# Reading an Antibody Interface One Mutation at a Time

The most distinctive feature of this site is an arginine near the end of the target's chain, a long, positively charged side chain on a strand. Around it lie leucines, tyrosines and a glycine-rich loop. The target is a DUF2835 domain-containing protein from Thiohalophilus sp., and the binder is an antibody Fv with a heavy chain (HC) and a light chain (LC). Every structure and every binding outcome here was computed from models, and none has been tested in the laboratory.

Target sequence: MQQITFSLDLSGGQCEKYYAGRVRYVQVQSDDGRQVRFPARALLPYIGHDGVYGRFVLQLDAGNRLIALERLC

Starting antibody, HC and LC: VH: EVQLVESGGGLVQPGGSLRLSCAASGFSISSNPMHWVRQAPGKGLEWVASIDAGNGDTSYADSVKGRFTISADTSKNTAYLQMNSLRAEDTAVYYCARAGSAGFDYWGQGTLVTVSS VL: DIQMTQSPSSLSASVGDRVTITCRASQSGFSLFAWYQQKPGKAPKLLIYSDDILYSGVPSRFSGSRSGTDFTLTISSLQPEDFATYYCQQYRPFSVTFGQGTKVEIK

The two are predicted to dock like this:
């Protein structure tokens, strides 16, 4: 199992494309500087009226498939 | 491990009020949105309300808007459901559940609310 | 809001049968879909999340699929412990909806 950590700071307006389904992947820069993509549907539980904020971890299996997106704080 | 324990259910008259608690352990409620889901006797599941204590965001089902208020106390790691103006159709087992990208992965055992004259 | 129509409302089946339960969303949308199993007197348990991903510890005889607004839970070979009520769930920001439930009974 692999874990990749990063931060999100997305306004409600920036999240609308994901909520609407127009953009299917989120691209972020990990704490160690890599560009990482994951399915936008993983954000849906964390989207609030003011956007998405906080520290997150992607948990991946041995085949680099997404197991979970977890919020740390 | 992750555990959710509801309390505060009981018998109440129509028009009355009741406050439910959902005490969480094994994670911080500021990390995962918390939900209340109810189930009337012999019926299906009905979502009631959600709170994301990490950003303060709340949402409600139309059937309870204006009557129920969801809240959280992160220092006690507990979510609450304040239920006012109760009606007979609010009679149900009330579950709290944790949400994440893997659905509602943890649920409490439920607390029964009976609204009857 | 999206309405979820789950069918059938009940079914009778024998151990070893293939069982299929469907949920239809009233409109197309971007959402998370999940399936839950509930036994009498117990809280629901997560089976499938994100349309087709098995939750940890769920037997591989359970599978989920999506075709447009139709969502399907399949049990490939029904076991005695699978007699329960099953619910689909649609999760969108600010709105969560469950199907009406499907009771699977022993024949």
């Amino acid at each position: 199992m692999q874990q990749i950590t990063f931060s999100l700071d997305l306004s409600g307006g920036q999240c609308e494309k994901y909520y609407a389904g127009r953009v299917r992947y989120v691209q972020v820069q990990s704490d160690d500087g890599r560009q990482v993509r994951f399915p936008a549907r993983a954000l849906l539980p964390y989207i609030g009226h003011d956007g998405v904020y906080g520290r997150f971890v992607l948990q991946l299996d041995a085949g680099n498939r997404l197991i979970a997106l977890e919020r740390l704080c | 491990e992750v555990q959710l324990v509801e309390s505060g259910g009981g018998l109440v008259q129509p028009g009355g009020s009741l406050r439910l608690s959902c005490a969480a352990s094994g994670f911080s409620i500021s990390s995962n949105p918390m939900h209340w889901v109810r189930q009337a006797p012999g019926k299906g599941l009905e979502w009631v309300a959600s709170i994301d204590a990490g950003n303060g965001d709340t949402s409600y089902a139309d059937s309870v808007k204006g009557r129920f208020t969801i809240s959280a106390d992160t220092s006690k790691n507990t979510a609450y459901l304040q239920m006012n103006s109760l009606r007979a159709e609010d009679t149900a087992v009330y579950y709290c559940a944790r949400a994440g990208s893997a659905g509602f992965d943890y649920w409490g055992q439920g607390t029964l609310v009976t609204v009857s004259s | 809001d999206i309405q979820m129509t789950q069918s059938p409302s009940s079914l009778s089946a024998s151990v070893g049968d293939r069982v299929t339960i469907t949920c239809r969303a009233s409109q197309s949308g971007f959402s998370l879909f999940a399936w839950y199993q509930q036994k009498p007197g117990k809280a629901p348990k997560l089976l499938i999340y994100s349309d087709d991903i098995l939750y940890s510890g769920v037997p591989s005889r359970f599978s989920g699929s999506r075709s447009g607004t139709d969502f399907t839970l399949t049990i490939s070979s029904l076991q005695p412990e699978d007699f329960a009520t099953y619910y689909c769930q649609q999760y969108r920001p600010f709105s969560v909806t469950f199907g009406q439930g499907t009771k699977v009974e022993i024949k």

Residues are numbered sequentially along each chain. The arginine is target R71. In the starting model, HC D52 formed a salt bridge with it, and the backbones of HC S30 and S31 hydrogen-bonded to it. The LC covered the helical side of the site, around target R41, L44 and P45. This starting design was the first current lead.

## The G48–H49 loop and the helical face

The first candidate carried HC D57L/LC Y91I/LC F94Y, in CDR-H2 and CDR-L3. It came out far behind the current lead in the prediction, so the starting design stayed. In the lead, D57's side chain hydrogen-bonded to H49 and to its backbone, Y91 rested against P45, and F94 lay against G48 and H49. The candidate's model gave no dependable placement for the new residues. Leucine cannot form D57's side-chain hydrogen bonds, which may have contributed, but the three mutations cannot be separated.

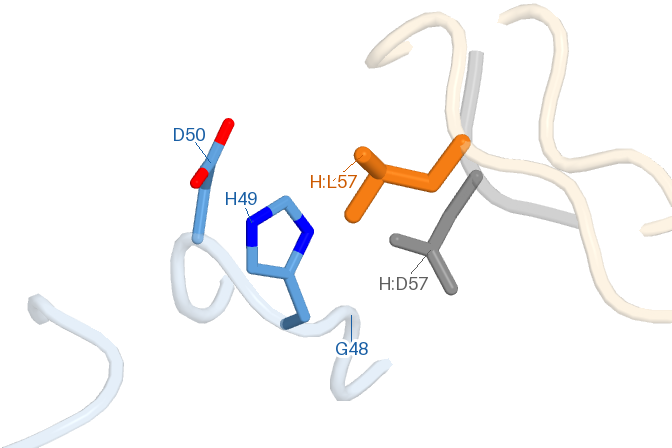
HC D57L near target G48, H49 and D50, with the old side chain in gray, the new one in orange and the target's residues in blue. Each close-up shows one of several predicted models, with close polar atoms joined by dashes; the discussion ignores those that don't recur across predictions.

The second candidate combined HC N32D in CDR-H1, LC L32W in CDR-L1 and LC F94S in CDR-L3. It was predicted to bind far worse, and the lead was unchanged. HC N32 had made only slight contact with Y46 and R71, while LC L32 sat against R41, L44 and P45. Again the new contacts could not be read with confidence. One plausible factor is that serine is much smaller than phenylalanine and would cover less of G48 and H49.

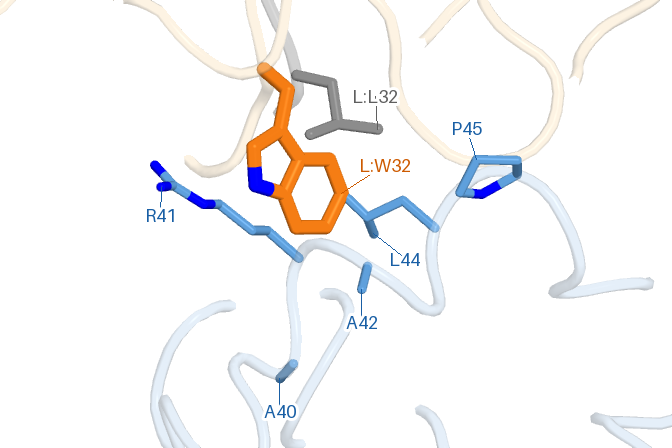
LC L32W, laid onto the earlier design's pose, near target A40, R41, A42, L44 and P45.

Next came LC F30Y/R92I/P93S, one mutation in CDR-L1 and two in CDR-L3. The predicted effect was strongly negative, and the starting design remained the lead. F30 had covered Y18, G21, A40, R41 and L44. P93 had nestled among Y19, L44 and I47, whereas R92 had no lasting contact with the target. The model did not settle on a reliable arrangement, so the contacts do not show which change mattered.

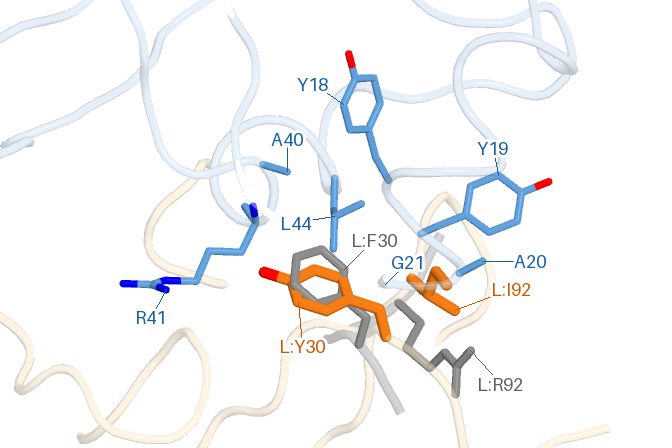
LC F30Y and R92I near target Y18, Y19, A20, G21, A40, R41 and L44.

The fourth candidate, HC S31D/HC P33I/LC P93S, altered two CDR-H1 positions and one in CDR-L3. It too fell far behind in the prediction and was set aside. S31 had used its backbone to hydrogen-bond to R71 and its side chain to reach the backbone of L72. P33 had rested against Y46. With no trustworthy placement for the replacements, the cause stays open, although serine is smaller and more polar than the proline it replaced beside L44 and I47.

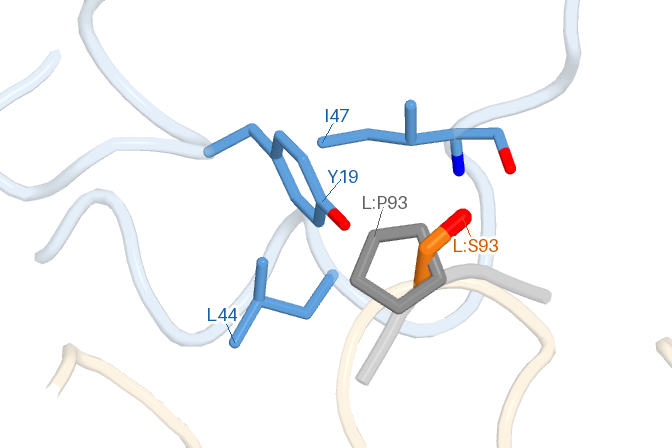
LC P93S, laid onto the earlier design's pose, near target Y19, L44 and I47.

## CDR-H3 and the neighboring strand

The fifth candidate made a single mutation, HC A102R in CDR-H3. It came out far ahead in the prediction and became the current lead. A102 had made no lasting contact with the target. R102 hydrogen-bonded to Q59, lay along A68 and formed a salt bridge with E70, while LC S50 gained a hydrogen bond to R41. Because nothing else was changed, the predicted gain belongs to this mutation. The likely reason is charge: a positive side chain now met the negative E70.

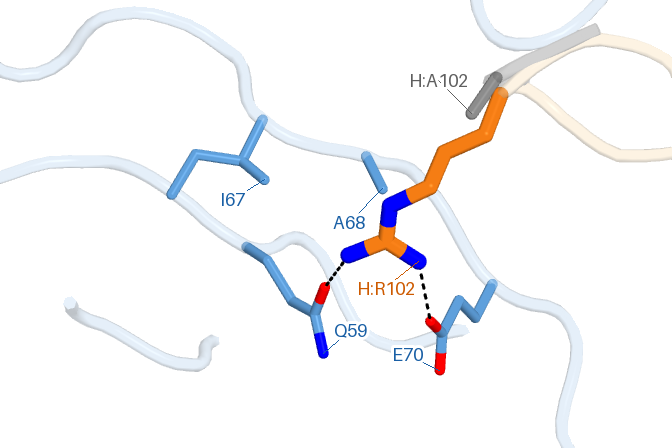
HC A102R near target Q59, I67, A68 and E70.

The sixth candidate, built on that lead, also changed one residue: LC I53E in CDR-L2. It was predicted to bind worse, and the A102R design stayed in front. I53 had only grazed L66, and E53 made no lasting contact. Elsewhere, HC R102 lost its bonds to Q59 and E70, and LC Y49 lost its hydrogen bond to the backbone of I67. HC S31 gained a side-chain hydrogen bond to the backbone of R71. A charged side chain probably suits the surroundings of greasy L66 poorly, though the more distant losses are harder to explain.

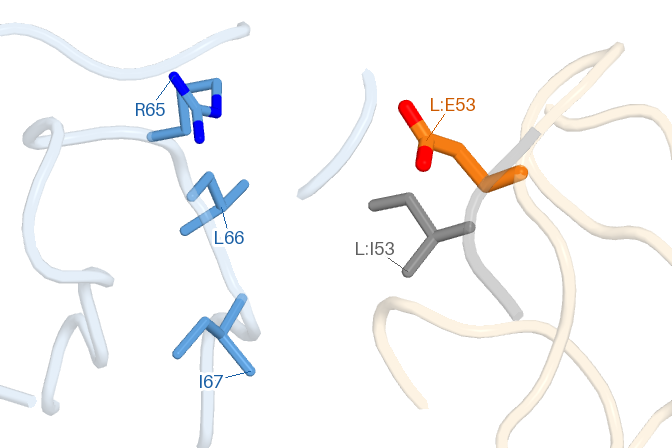
LC I53E near target R65, L66 and I67.

## CDR-H2 and the light chain around R41

The seventh candidate joined HC D57Y in CDR-H2 with LC Y49I in the framework and LC Y91I in CDR-L3. The prediction put it far behind the current lead, which was kept. D57 still held H49 through its side chain, Y49 hydrogen-bonded to the backbone of I67, and Y91 sat against L44 and P45 while bonding to P45's backbone. The model offered no firm placement for the new trio. Both isoleucines lack the tyrosine hydroxyl and so could not replace its hydrogen bonds, a possible part of the cause.

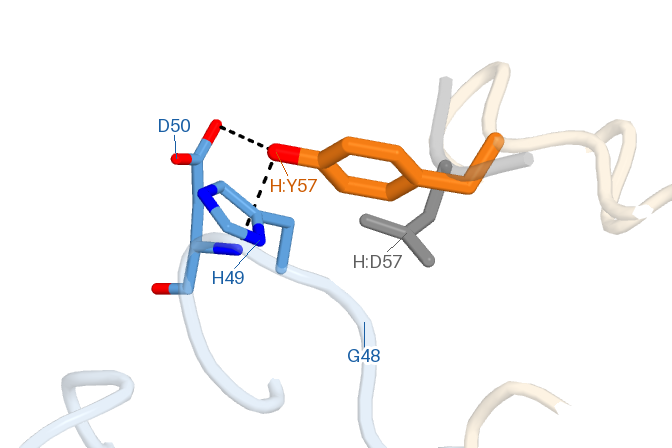
HC D57Y near target G48, H49 and D50.

The eighth candidate, LC F30W/L32P/R92N, changed CDR-L1 twice and CDR-L3 once. It was predicted to bind about as well as the current lead, so the lead was not replaced. W30 kept contact with G21 and R41 but lost R24, A40 and L44. P32 held on to R41 and gave up P45, and N92 lost R92's faint contact with Y19. LC D51 gained a salt bridge with R41, while LC R66, also positive, came close to that same arginine. These gains and losses may have roughly cancelled.

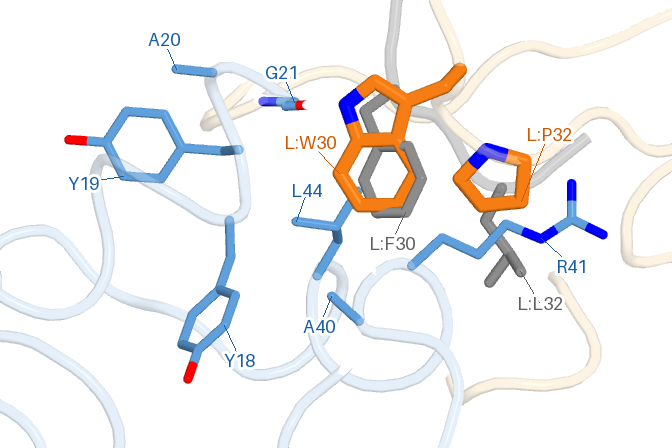
LC F30W and L32P near target Y18, Y19, A20, G21, A40, R41 and L44.

The ninth candidate carried HC N55G/HC D57N in CDR-H2 and LC D52L in CDR-L2. The predicted effect was negative, and the A102R design remained the lead. G55 kept only a slight touch on R71, where N55 had also brushed Y46, G48 and G51. N57 still rested on G48 and H49 but lost both hydrogen bonds to H49, a likely contributor. LC D52 had no lasting contact before or after its change. LC D51 again paired with R41, with LC R66 close by, and LC Y91 moved off L44.

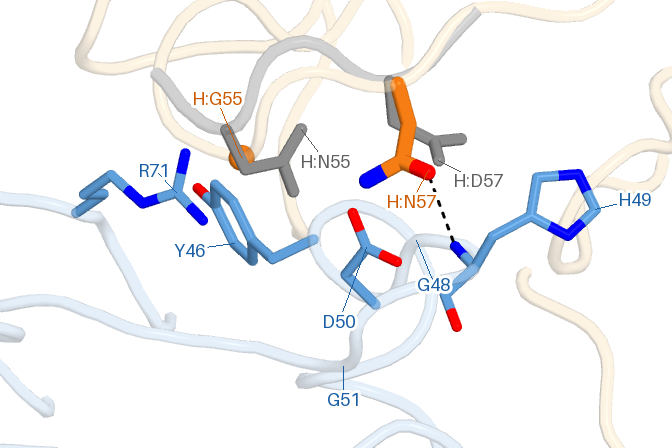
HC D57N and N55G near target Y46, G48, H49, D50, G51 and R71.

## CDR-H1 and CDR-H2 beside R71

The tenth candidate combined HC S30L in CDR-H1, HC N55L in CDR-H2 and LC I53L in CDR-L2. It came out ahead in the prediction and became the new current lead. L30 kept the backbone hydrogen bond to R71, which does not depend on the side chain. L55 lay against Y53, and HC S28 gained contact with C73. L53 made no lasting contact. Leucine's greasy surface probably suited the ring of Y53 better than polar asparagine had, but the three mutations were not tested apart.

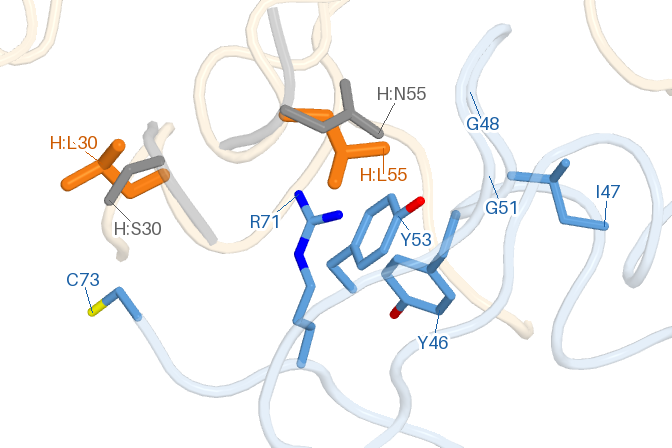
HC N55L and S30L near target Y46, I47, G48, G51, Y53, R71 and C73.

From that lead, the eleventh candidate took HC D52S/HC L55M in CDR-H2 and LC Y49E in the framework. It was predicted to bind far worse, so the tenth candidate stayed in front. S52 lost the salt bridge with R71, as an uncharged side chain must. The backbone bonds from HC L30 and S31 to R71 also vanished, though HC G54 gained one. M55 actually touched more of the target, reaching V52, Y53 and R71. Y49 had only skimmed I67 in this lead, and E49 made no lasting contact.

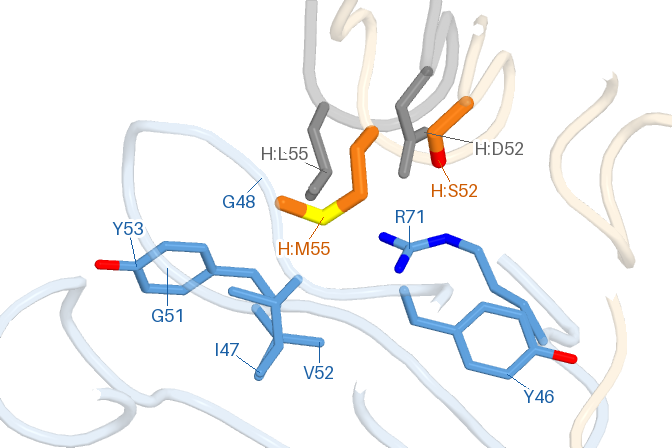
HC L55M and D52S near target Y46, I47, G48, G51, V52, Y53 and R71.

## Both chains around Y19, P45 and H49

The twelfth candidate changed HC D57S in CDR-H2, LC F30G in CDR-L1 and LC Y91M in CDR-L3. The predicted effect was positive, and it took over as the current lead. S57 gave up one hydrogen bond to H49 but kept the one to its backbone, and HC T58 added a backbone bond to H49. G30 retained only light contact where F30 had covered several residues, while M91 still rested on P45. LC R92 now hydrogen-bonded to the backbone of Y19, and LC F94 reached I47. These new contacts may have outweighed the lost coverage, but no single mutation can claim the gain.

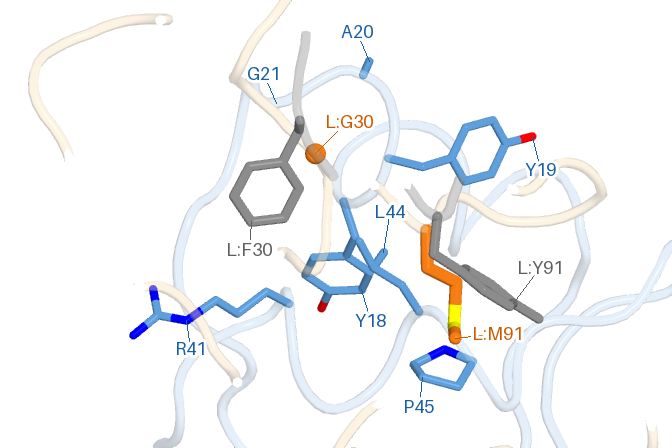
LC F30G and Y91M near target Y18, Y19, A20, G21, R41, L44 and P45.

The thirteenth candidate brought together HC R102T in CDR-H3, LC D51E in CDR-L2 and LC F94L in CDR-L3. It dropped far behind in the prediction, leaving the twelfth in place. T102 only brushed I67 and A68, and the salt bridge with E70 was gone. L94 stayed on G48 and H49 but lost I47, while E51 touched R41 as lightly as D51 had. Losing the positive charge opposite E70 is the likeliest contributor.

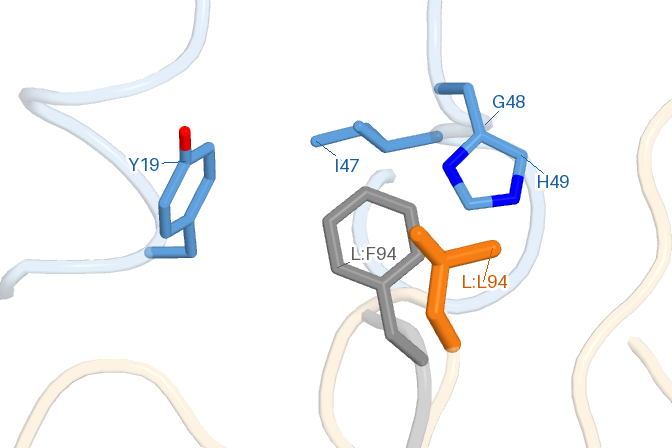
LC F94L near target Y19, I47, G48 and H49.

The fourteenth candidate, HC L55F/LC Y49T/LC D51Y, touched CDR-H2, the LC framework and CDR-L2. It was predicted to bind far worse, and the lead held. L55 had rested on Y53, Y49 had hydrogen-bonded to the backbone of I67, and D51 had brushed R41. The model found no convincing placement for the replacements, so the contacts leave this result unexplained.

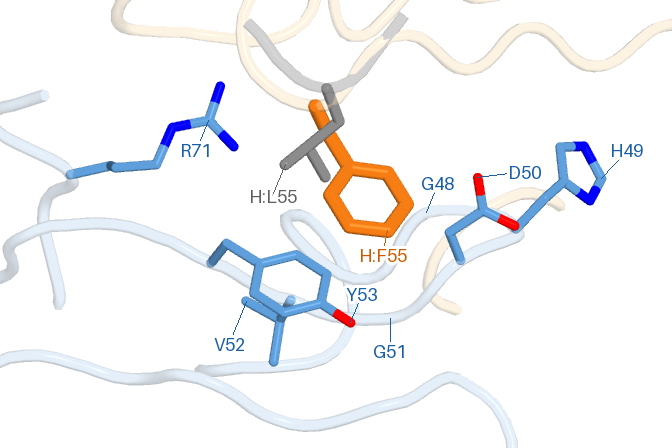
HC L55F, laid onto the earlier design's pose, near target G48, H49, D50, G51, V52, Y53 and R71.

The fifteenth candidate carried HC N32Q in CDR-H1, LC Y49F in the framework and LC F94I in CDR-L3. It also came out far behind in the prediction, and the twelfth candidate stayed the lead. Q32 grazed Y46, E70 and R71, little more than N32 had. F49 lacks tyrosine's hydroxyl and lost the hydrogen bond to I67's backbone, while I94 gave up I47. Either loss could have contributed.

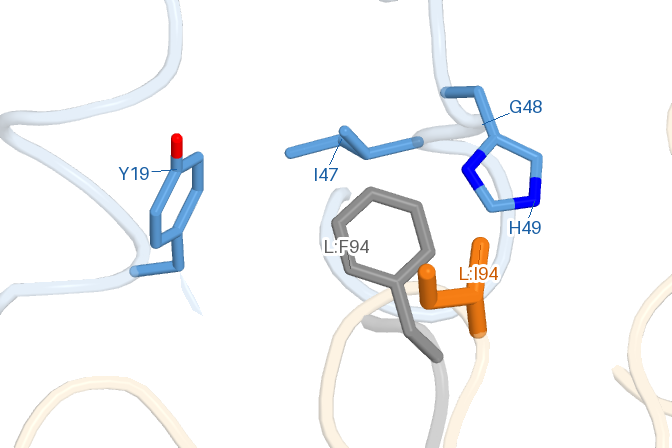
LC F94I near target Y19, I47, G48 and H49.

## The whole interface

The best design overall was therefore the twelfth candidate, predicted to bind far better than the starting antibody. It carried HC S30L/N55L/D57S/A102R and LC F30G/I53L/Y91M.

Best design, HC and LC: VH: EVQLVESGGGLVQPGGSLRLSCAASGFSILSNPMHWVRQAPGKGLEWVASIDAGLGSTSYADSVKGRFTISADTSKNTAYLQMNSLRAEDTAVYYCARAGSRGFDYWGQGTLVTVSS VL: DIQMTQSPSSLSASVGDRVTITCRASQSGGSLFAWYQQKPGKAPKLLIYSDDLLYSGVPSRFSGSRSGTDFTLTISSLQPEDFATYYCQQMRPFSVTFGQGTKVEIK

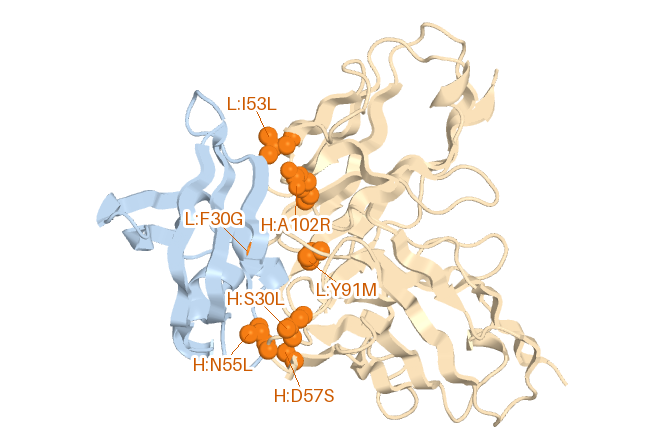
The whole final complex, with the target in pale blue, the binder in pale orange and the side chains that differ from the start as orange spheres.

What this target wants, as far as the predictions can say, begins with charge. They most clearly favored a positive side chain at HC 102, facing E70: arginine alone brought a large predicted gain, and the candidate that lost it fell far behind. A negative residue at HC 52 to pair with R71 was also favored, though its loss was modeled only alongside other changes.

At HC 57, the better-ranked designs had a small or acidic side chain able to hydrogen-bond to H49's backbone. Leucine, tyrosine and asparagine all appeared in losing combinations. At HC 55, leucine against Y53 was favored, while glycine, methionine and phenylalanine appeared in candidates that ranked lower.

On the LC, the predictions favored keeping F94 against the G48–H49 loop, P93 beside Y19, L44 and I47, and Y49 near I67. Every candidate that changed one of these fell far behind, though always with other mutations present. Position 91 accepted methionine against P45, but not isoleucine in the combinations tried. Position 30 did not need a large aromatic, since glycine appeared in the best design. Glutamate at LC 53, near L66, is best avoided, as it was predicted to weaken binding on its own.